Q: The target is NADP-dependent isocitrate dehydrogenase from Enterobacteriaceae.

Target sequence: MESKVVVPAEGKKITLQNGKINVPHNPIIPFIEGDGIGVDVTPAMLKVVDAAVEKAYKGERKISWMEIYTGEKSTHVYGQDVWLPAETLDLIRDYRVAIKGH

Starting nanobody, numbered sequentially along its chain: QLQLVESGGGLVQPGGSLRLSCEASGFTLSDFNDYWYRQAPGKQRELVAFIGKGGSTKYADSVKGRFTISRDNAKNTVYLQMNSLRPEDTAIYYCVTLFEIGMILGVYWGKGTPVTVSS

Predicted starting complex, target first:
């Protein structure tokens, strides 16, 4: 099955070196919009996080968000009955962390 | 250190049965959602069975009525009982836990256990 996820053109993965997490200045972080009210809540949450990062690092760092899918939205993207695609699990593992809205 | 270790795979004839086990260390399986996925040669991984932290279960249509997922909390182990096996069930079977702590997600995959159904 062809990937349905758009990897941001900018940003780098969080990596693990010698047991230590290495967070680049522009990390790619997967997010899941969530169901129901998540359509509205998740964009606001991302904006709050973006503002906090900008203030904390004086504009020198930013997050590159990458949408991944579960649940009802996943069934619309990947097809009926695909509510937890293996790609989503792989991306959560490979990018070390992901954030889910509601 | 977190680990998921699958076992119980092997060679079995059509119509036979196998029981797969997935033992977790470093975390408690019943706090999270646990899954069995499988990957046949040349195919994408597909969800086979799910058991939620509340004990609910769900199965892929292709295995419904033949496979049963269960969890033994005292042994920190998830099982997949596979009955009436068919050649198309041949795959590497993976145990997966999806961690959800607040809004933060994490995933741990086991290494897999091979199952071959062949006469």
């Amino acid at each position: 099955m062809e990937s349905k996820v758009v990897v941001p053109a900018e940003g780098k993965k969080i990596t693990l070196q010698n047991g230590k997490i290495n967070v680049p200045h522009n990390p790619i972080i997967p997010f899941i919009e969530g169901d129901g009210i998540g359509v509205d809540v998740t964009p606001a949450m991302l904006k709050v996080v973006d503002a906090a990062v900008e203030k904390a690092y004086k504009g020198e760092r930013k997050i590159s968000w990458m949408e991944i899918y579960t649940g009802e939205k996943s069934t619309h993207v990947y097809g009926q009955d695909v509510w937890l695609p293996a790609e989503t699990l792989d991306l959560i593992r490979d990018y070390r962390v992901a954030i889910k809205g509601h | 250190q977190l680990q998921l270790v699958e076992s119980g795979g092997g060679l079995v004839q059509p119509g036979g049965s196998l029981r797969l086990s997935c033992e977790a260390s470093g975390f408690t399986l019943s706090d999270f959602n646990d899954y069995w996925y499988r990957q046949a040669p040349g195919k994408q991984r597909e969800l086979v069975a799910f058991i939620g932290k509340g004990g609910s279960t769900k199965y892929a249509d292709s295995v419904k009525g033949r496979f049963t997922i269960s969890r033994d909390n005292a042994k920190n182990t998830v099982y997949l009982q596979m009955n009436s096996l068919r050649p198309e069930d041949t795959a590497i079977y993976y145990c997966v836990t999806l961690f959800e702590i607040g809004m933060i997600l994490g995933v741990y995959w086991g290494k897999g256990t091979p199952v071959t159904v062949s006469s």

A: All the structures and outcomes here are model-based predictions, untested by experiment.

Q: The first step changes the binder's CDR3 loop: methionine 103 to asparagine, isoleucine 104 to leucine and glycine 106 to phenylalanine. Does that improve predicted binding?

A: Yes, and this becomes the best design so far. Asn103 gives up methionine's contact with the target's Met45, but keeps the main-chain hydrogen bond with the target's Lys100 and adds a side-chain bond to that residue's backbone. Leu104 reaches the target's Ile99 as well as Val97. Where glycine only grazes the target's Ile92, Phe106 rests against the target's Val97. Fuller cover of this hydrophobic stretch probably helps, though the credit cannot be divided among the mutations.

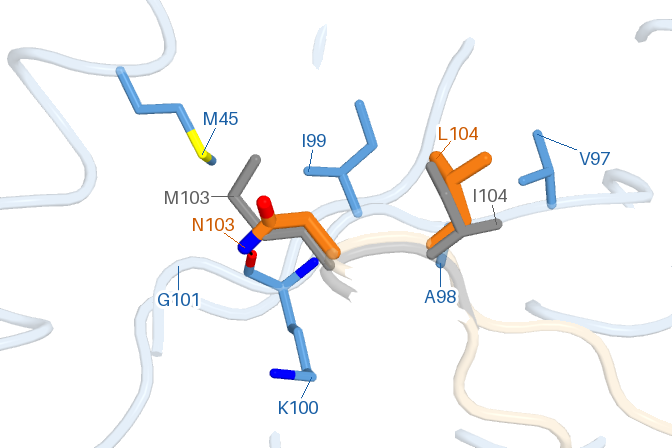
Methionine 103 to asparagine and isoleucine 104 to leucine near the target's Met45, Val97, Ile99 and Lys100, with old side chains gray, new ones orange and target residues blue. These views use one predicted model apiece and draw its polar contacts as dashes; only those that persist from model to model count as bonds in the text.

Q: With those carried forward, evaluate tyrosine 35 to phenylalanine, lysine 58 to tyrosine and phenylalanine 106 to tyrosine: better binder, worse or equivalent?

A: A worse binder in the prediction, so these mutations are dropped. Each position keeps its target partner: Leu84 for 35 in CDR1, Trp83 for 58 in CDR2, and Val97 for 106. Elsewhere, the binder's Glu100 loses its salt bridge with the target's Lys100. That may contribute, but the contacts at the mutated sites don't explain the decline.

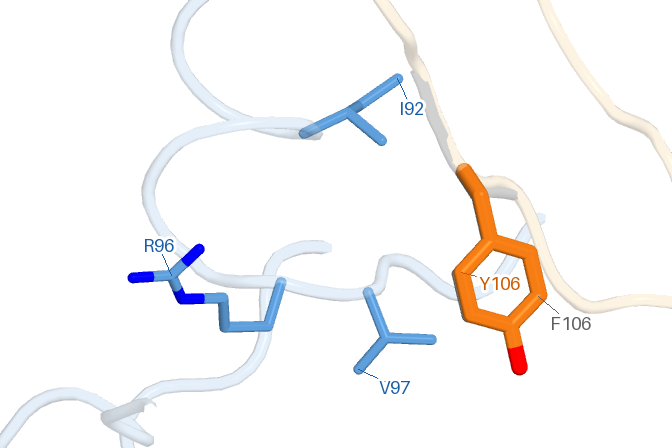
Phenylalanine 106 to tyrosine beside the target's Ile92, Arg96 and Val97.

Q: Is a variant with asparagine 103 to phenylalanine, leucine 104 to isoleucine and phenylalanine 106 to threonine going to bind worse than the best design so far?

A: Yes, it is predicted to bind worse. Phe103 reaches the target's Met45 but cannot make asparagine's side-chain hydrogen bond. Ile104 loses the target's Ile99, the small Thr106 only skims the surface, and the binder's Glu100 parts from the target's Lys100. The new ring seems not to make up for these losses.

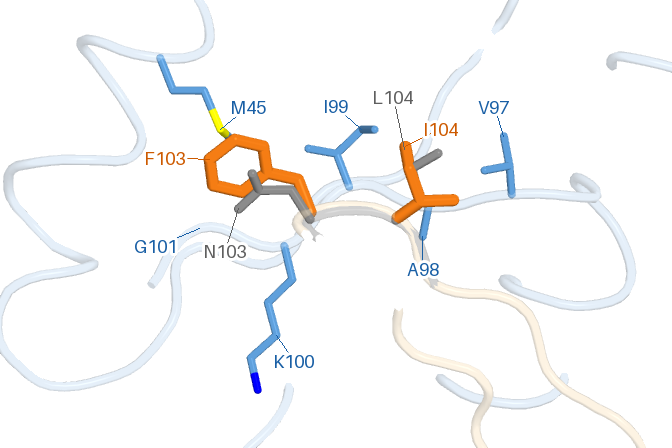
Asparagine 103 to phenylalanine and leucine 104 to isoleucine, with the target's Met45 and Val97 through Gly101.

Q: Rate asparagine 103 to phenylalanine with phenylalanine 106 to asparagine: helps, hurts or neutral?

A: It hurts predicted binding. Phe103 again trades a hydrogen bond for contact with the target's Met45, while the polar Asn106 leaves the target's Val97. The binder's Leu104, although unchanged, loses its hold on the target's Val97 and Ile99, which suggests that its seating depends on its neighbours in the loop.

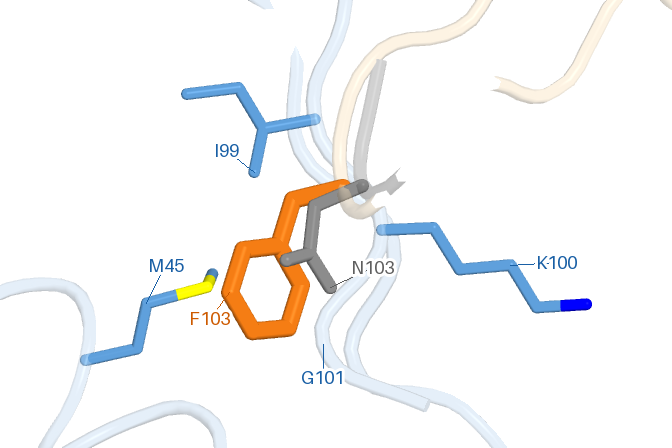
Asparagine 103 to phenylalanine among the target's Met45, Ile99, Lys100 and Gly101.

Q: Is it bad news for binding to change leucine 104 to valine, leucine 105 to alanine and phenylalanine 106 to glutamine?

A: Yes, the prediction is bad news. The binder's Leu105 nestles among the target's Ile32, Ile92, Ala98 and Lys100. Alanine preserves the main-chain hydrogen bond with Ala98 but none of that packing, and the shorter Val104 hardly reaches the target. Gln106 still meets the target's Val97 and bonds to the backbone of its Arg96, while Asn103 picks up the target's Met45. The lost hydrophobic contact probably outweighs those gains.

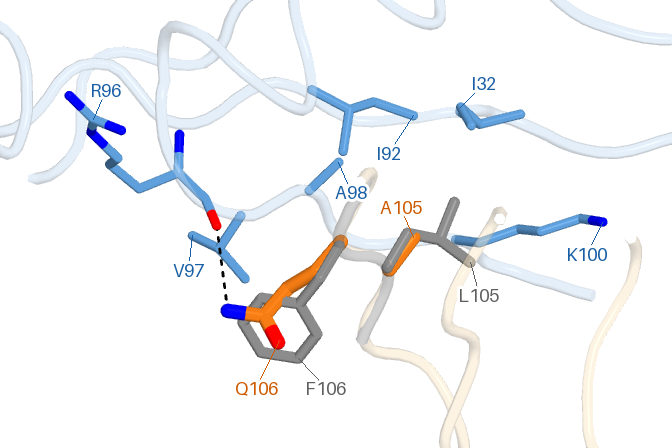
Leucine 105 to alanine and phenylalanine 106 to glutamine, with the target's Ile32, Ile92, Arg96, Val97 and Ala98.

Q: Does leucine 105 to phenylalanine, together with valine 107 to methionine, improve binding?

A: No, it makes predicted binding far worse. In the best design so far, Val107 sits against Leu89, Ile92 and Arg93 on a target helix, with Leu105 close by. The variant cannot be placed reliably on the target, so its contacts are unknown. One possibility is that these sites lack room for larger side chains.

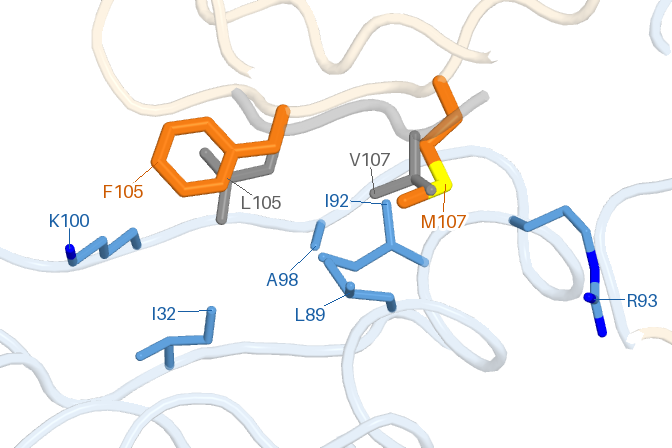
Leucine 105 to phenylalanine and valine 107 to methionine, with the target's Ile32, Leu89, Ile92 and Arg93.

Q: Evaluate lysine 58 to phenylalanine with leucine 98 to valine: better, worse or equivalent?

A: A better binder by prediction, and both mutations join the best design so far. Phe58 lies against the target's Trp83, as lysine does, and an uncharged aromatic ring may suit that tryptophan better. In CDR3, position 98 only brushes the target's Leu89 with either side chain. The binder's Asp61 also no longer sits near the target's Asp81, perhaps easing repulsion between their negative charges. Neither mutation is isolated here.

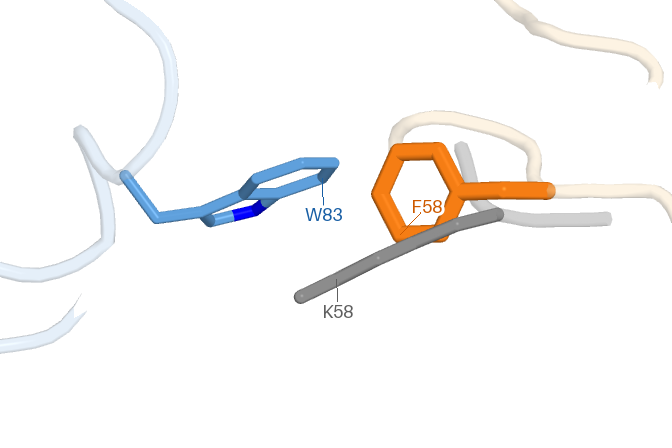
Lysine 58 to phenylalanine beside the target's Trp83.

Q: Starting from that design, will phenylalanine 58 to leucine with phenylalanine 106 to glutamate bind worse?

A: Yes, far worse as modelled. Leu58 still touches the target's Trp83, but Glu106 abandons the target's Val97 and forms no salt bridge with its Arg96. The binder's Val107 loses the target's Arg93, and the binder's Asp61 is near the target's Asp81 again. Putting a charge beside a hydrophobic patch is a plausible cost.

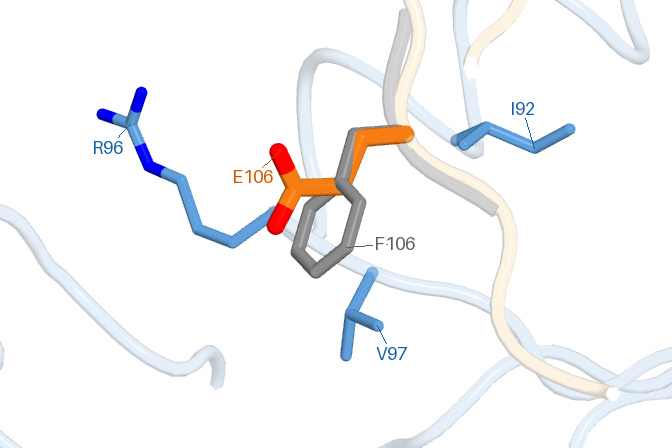
Phenylalanine 106 to glutamate near the target's Ile92, Arg96 and Val97.

Q: Rate asparagine 103 to methionine with valine 107 to proline: helps, hurts or neutral?

A: It hurts predicted binding severely. No trustworthy arrangement of the complex emerges, so any explanation is tentative. Methionine cannot supply Asn103's side-chain bond to the target's Lys100 backbone. Proline restricts the main chain and lacks an amide hydrogen, so it could distort CDR3 where Val107 meets the target helix.

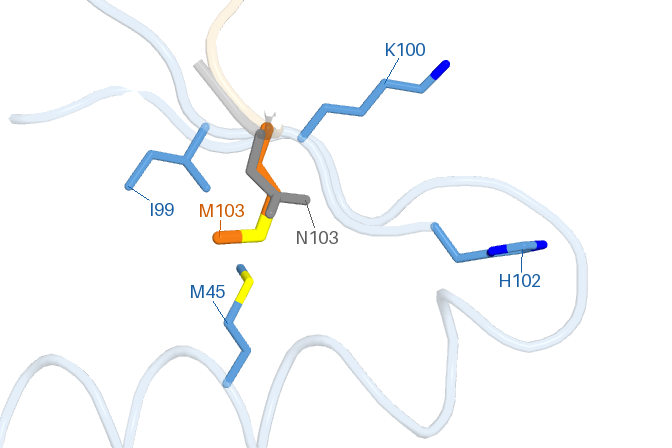
Asparagine 103 to methionine with the target's Met45, Ile99, Lys100 and His102.

Q: Is phenylalanine 32 to tryptophan, paired with phenylalanine 50 to methionine, bad news for binding?

A: No, it's good news in the prediction, and this is now the best design so far. Position 32 in CDR1 has no lasting target contact with either ring. In CDR2, Met50 only grazes the target's Trp83, which Phe50 lies against. The binder's Val98 now settles onto the target's Leu89, although its Asp61 approaches the like-charged Asp81 of the target. These contacts don't readily explain the gain, which may come indirectly through loop shape.

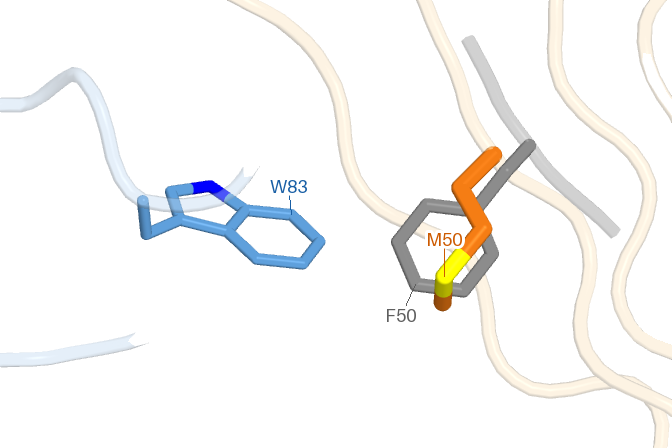
Phenylalanine 50 to methionine beside the target's Trp83.

Q: On that background, does tyrosine 35 to phenylalanine with leucine 104 to arginine improve binding?

A: No, computed binding is far worse. Phe35 keeps the contact with the target's Leu84. Arg104 holds the target's Val97 but loses its Ile99, and the binder's Val98 comes off the target's Leu89. A charged group probably suits the hydrophobic strand poorly, though losing the hydroxyl of Tyr35 may also matter.

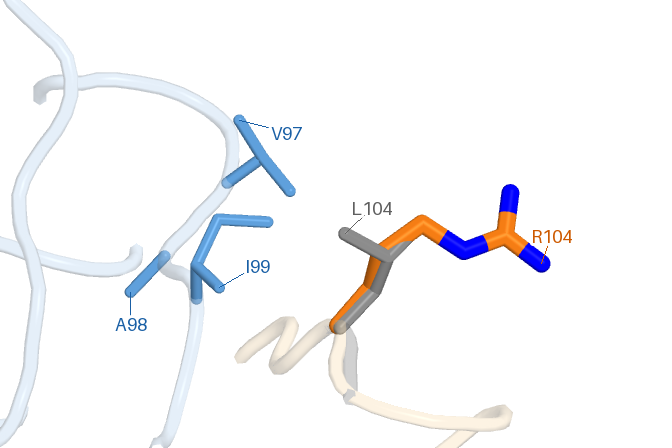
Leucine 104 to arginine near the target's Val97, Ala98 and Ile99.

Q: Evaluate tyrosine 35 to valine with asparagine 103 to isoleucine: better, worse or equivalent?

A: It is expected to be a worse binder. Val35 no longer reaches the target's Leu84. Ile103 gives up the side-chain hydrogen bond and leans on the target's Ile99, which the binder's Leu104 loses, so that contact merely changes hands. The binder's Trp109 also loses a hydrogen bond to the target's Asp90.

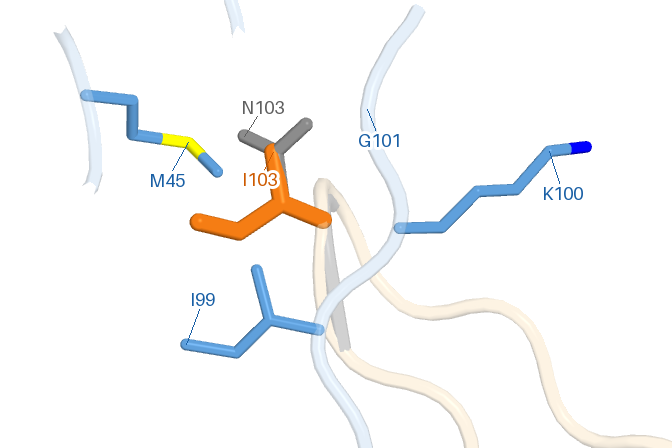
Asparagine 103 to isoleucine among the target's Met45, Ile99, Lys100 and Gly101.

Q: Is the variant with leucine 104 to isoleucine and phenylalanine 106 to alanine going to bind worse?

A: Yes, worse according to the prediction. Ile104 makes only glancing contact with the target's Val97 and Ile99, and Ala106 is too short to cover Val97. Isoleucine is as large as leucine but branches nearer the backbone, so shape may matter here as well as hydrophobicity.

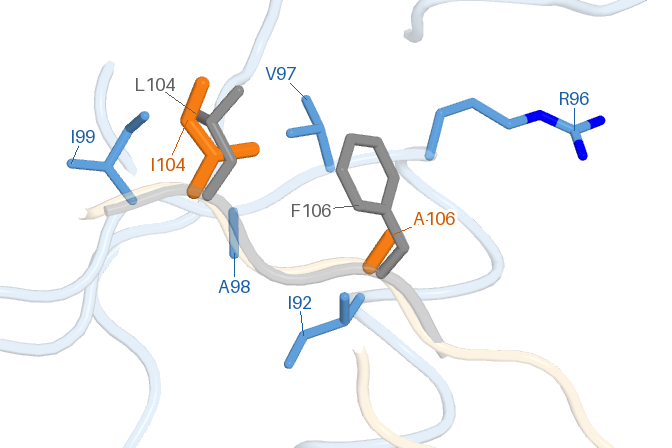
Leucine 104 to isoleucine and phenylalanine 106 to alanine, with the target's Ile92 and Arg96 through Ile99.

Q: Rate glutamate 100 to aspartate with valine 107 to tyrosine: helps, hurts or neutral?

A: It hurts modelled binding greatly, and the variant's position on the target is uncertain. Aspartate may be too short to keep the salt bridge with the target's Lys100, and tyrosine may be too bulky for valine's place against the target's Leu89 and Ile92.

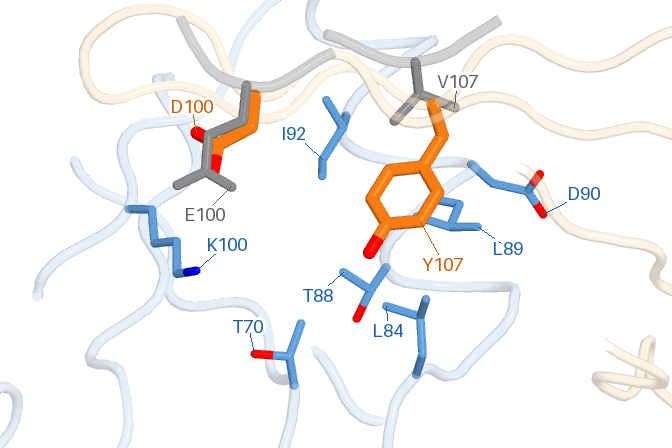
Valine 107 to tyrosine and glutamate 100 to aspartate, laid onto the earlier design's pose, with the target's Leu89, Ile92 and Lys100.

Q: Is phenylalanine 58 to tryptophan with phenylalanine 106 to glutamine bad news?

A: Yes, it's bad news for predicted binding. Trp58 stays against the target's Trp83, but Gln106 loses the target's Val97 and this time makes no bond to its Arg96. The binder's Val98 and Val107 also slip from the target's Leu89 and Arg93 respectively, suggesting a looser fit along the helix.

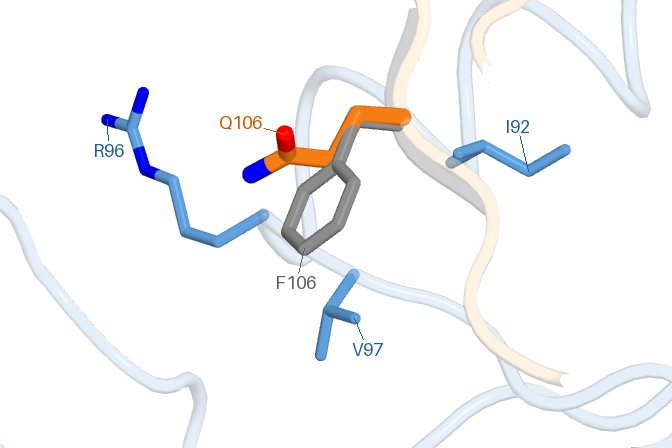
Phenylalanine 106 to glutamine near the target's Ile92, Arg96 and Val97.

Q: Does combining phenylalanine 58 to methionine, valine 96 to phenylalanine and valine 107 to glutamine improve binding?

A: No, predicted binding is far worse, with no dependable structure of the complex to inspect. The mutations remove the ring beside the target's Trp83, add bulk where the binder's Val96 skims the target's Leu89, and put a polar group in Val107's largely hydrophobic site. Any of these could contribute.

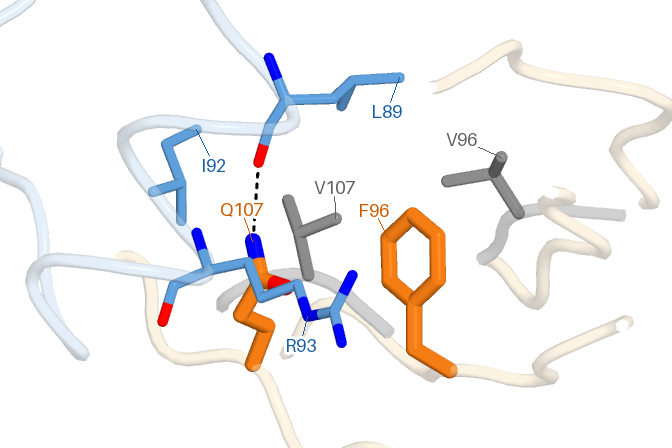
Valine 107 to glutamine and valine 96 to phenylalanine, with the target's Leu89, Ile92 and Arg93.

Q: Which design is best overall?

A: The one from the tenth step, carrying the new residues Trp32, Met50, Phe58, Val98, Asn103, Leu104 and Phe106. It is predicted to bind far better than the start, with a confidently modelled interface.

Final sequence: QLQLVESGGGLVQPGGSLRLSCEASGFTLSDWNDYWYRQAPGKQRELVAMIGKGGSTFYADSVKGRFTISRDNAKNTVYLQMNSLRPEDTAIYYCVTVFEIGNLLFVYWGKGTPVTVSS

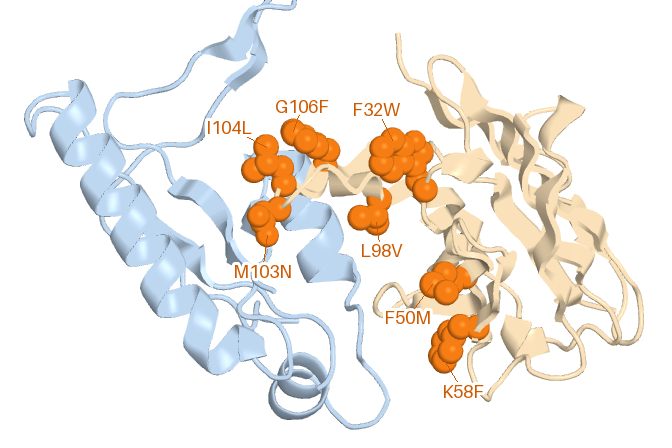
The final complex, with the target pale blue, the binder pale orange and side chains that differ from the start as orange spheres.

Q: What does this target want from a binder?

A: The predictions favor a CDR3 that pairs its backbone with the target's Ala98 and Lys100 and covers the hydrophobic surface alongside. That means leucines at binder positions 104 and 105, phenylalanine at 106 and a compact valine at 107, with an acidic Glu100 and a hydrogen-bonding Asn103 engaging the target's Lys100.

Outside CDR3, the favored design sets Phe58 and Leu47 against the target's Trp83, and Tyr35 against its Leu84. The binder's framework residues Tyr37, Arg45 and Trp109 cover the target helix, with Arg45 forming a salt bridge to the target's Asp90.

The predictions disfavor variants with charge at 104 or 106, or with smaller side chains from 104 to 106, and every variant replacing Val107 fares far worse. Because the mutations always come in groups, these preferences for individual positions remain inferences.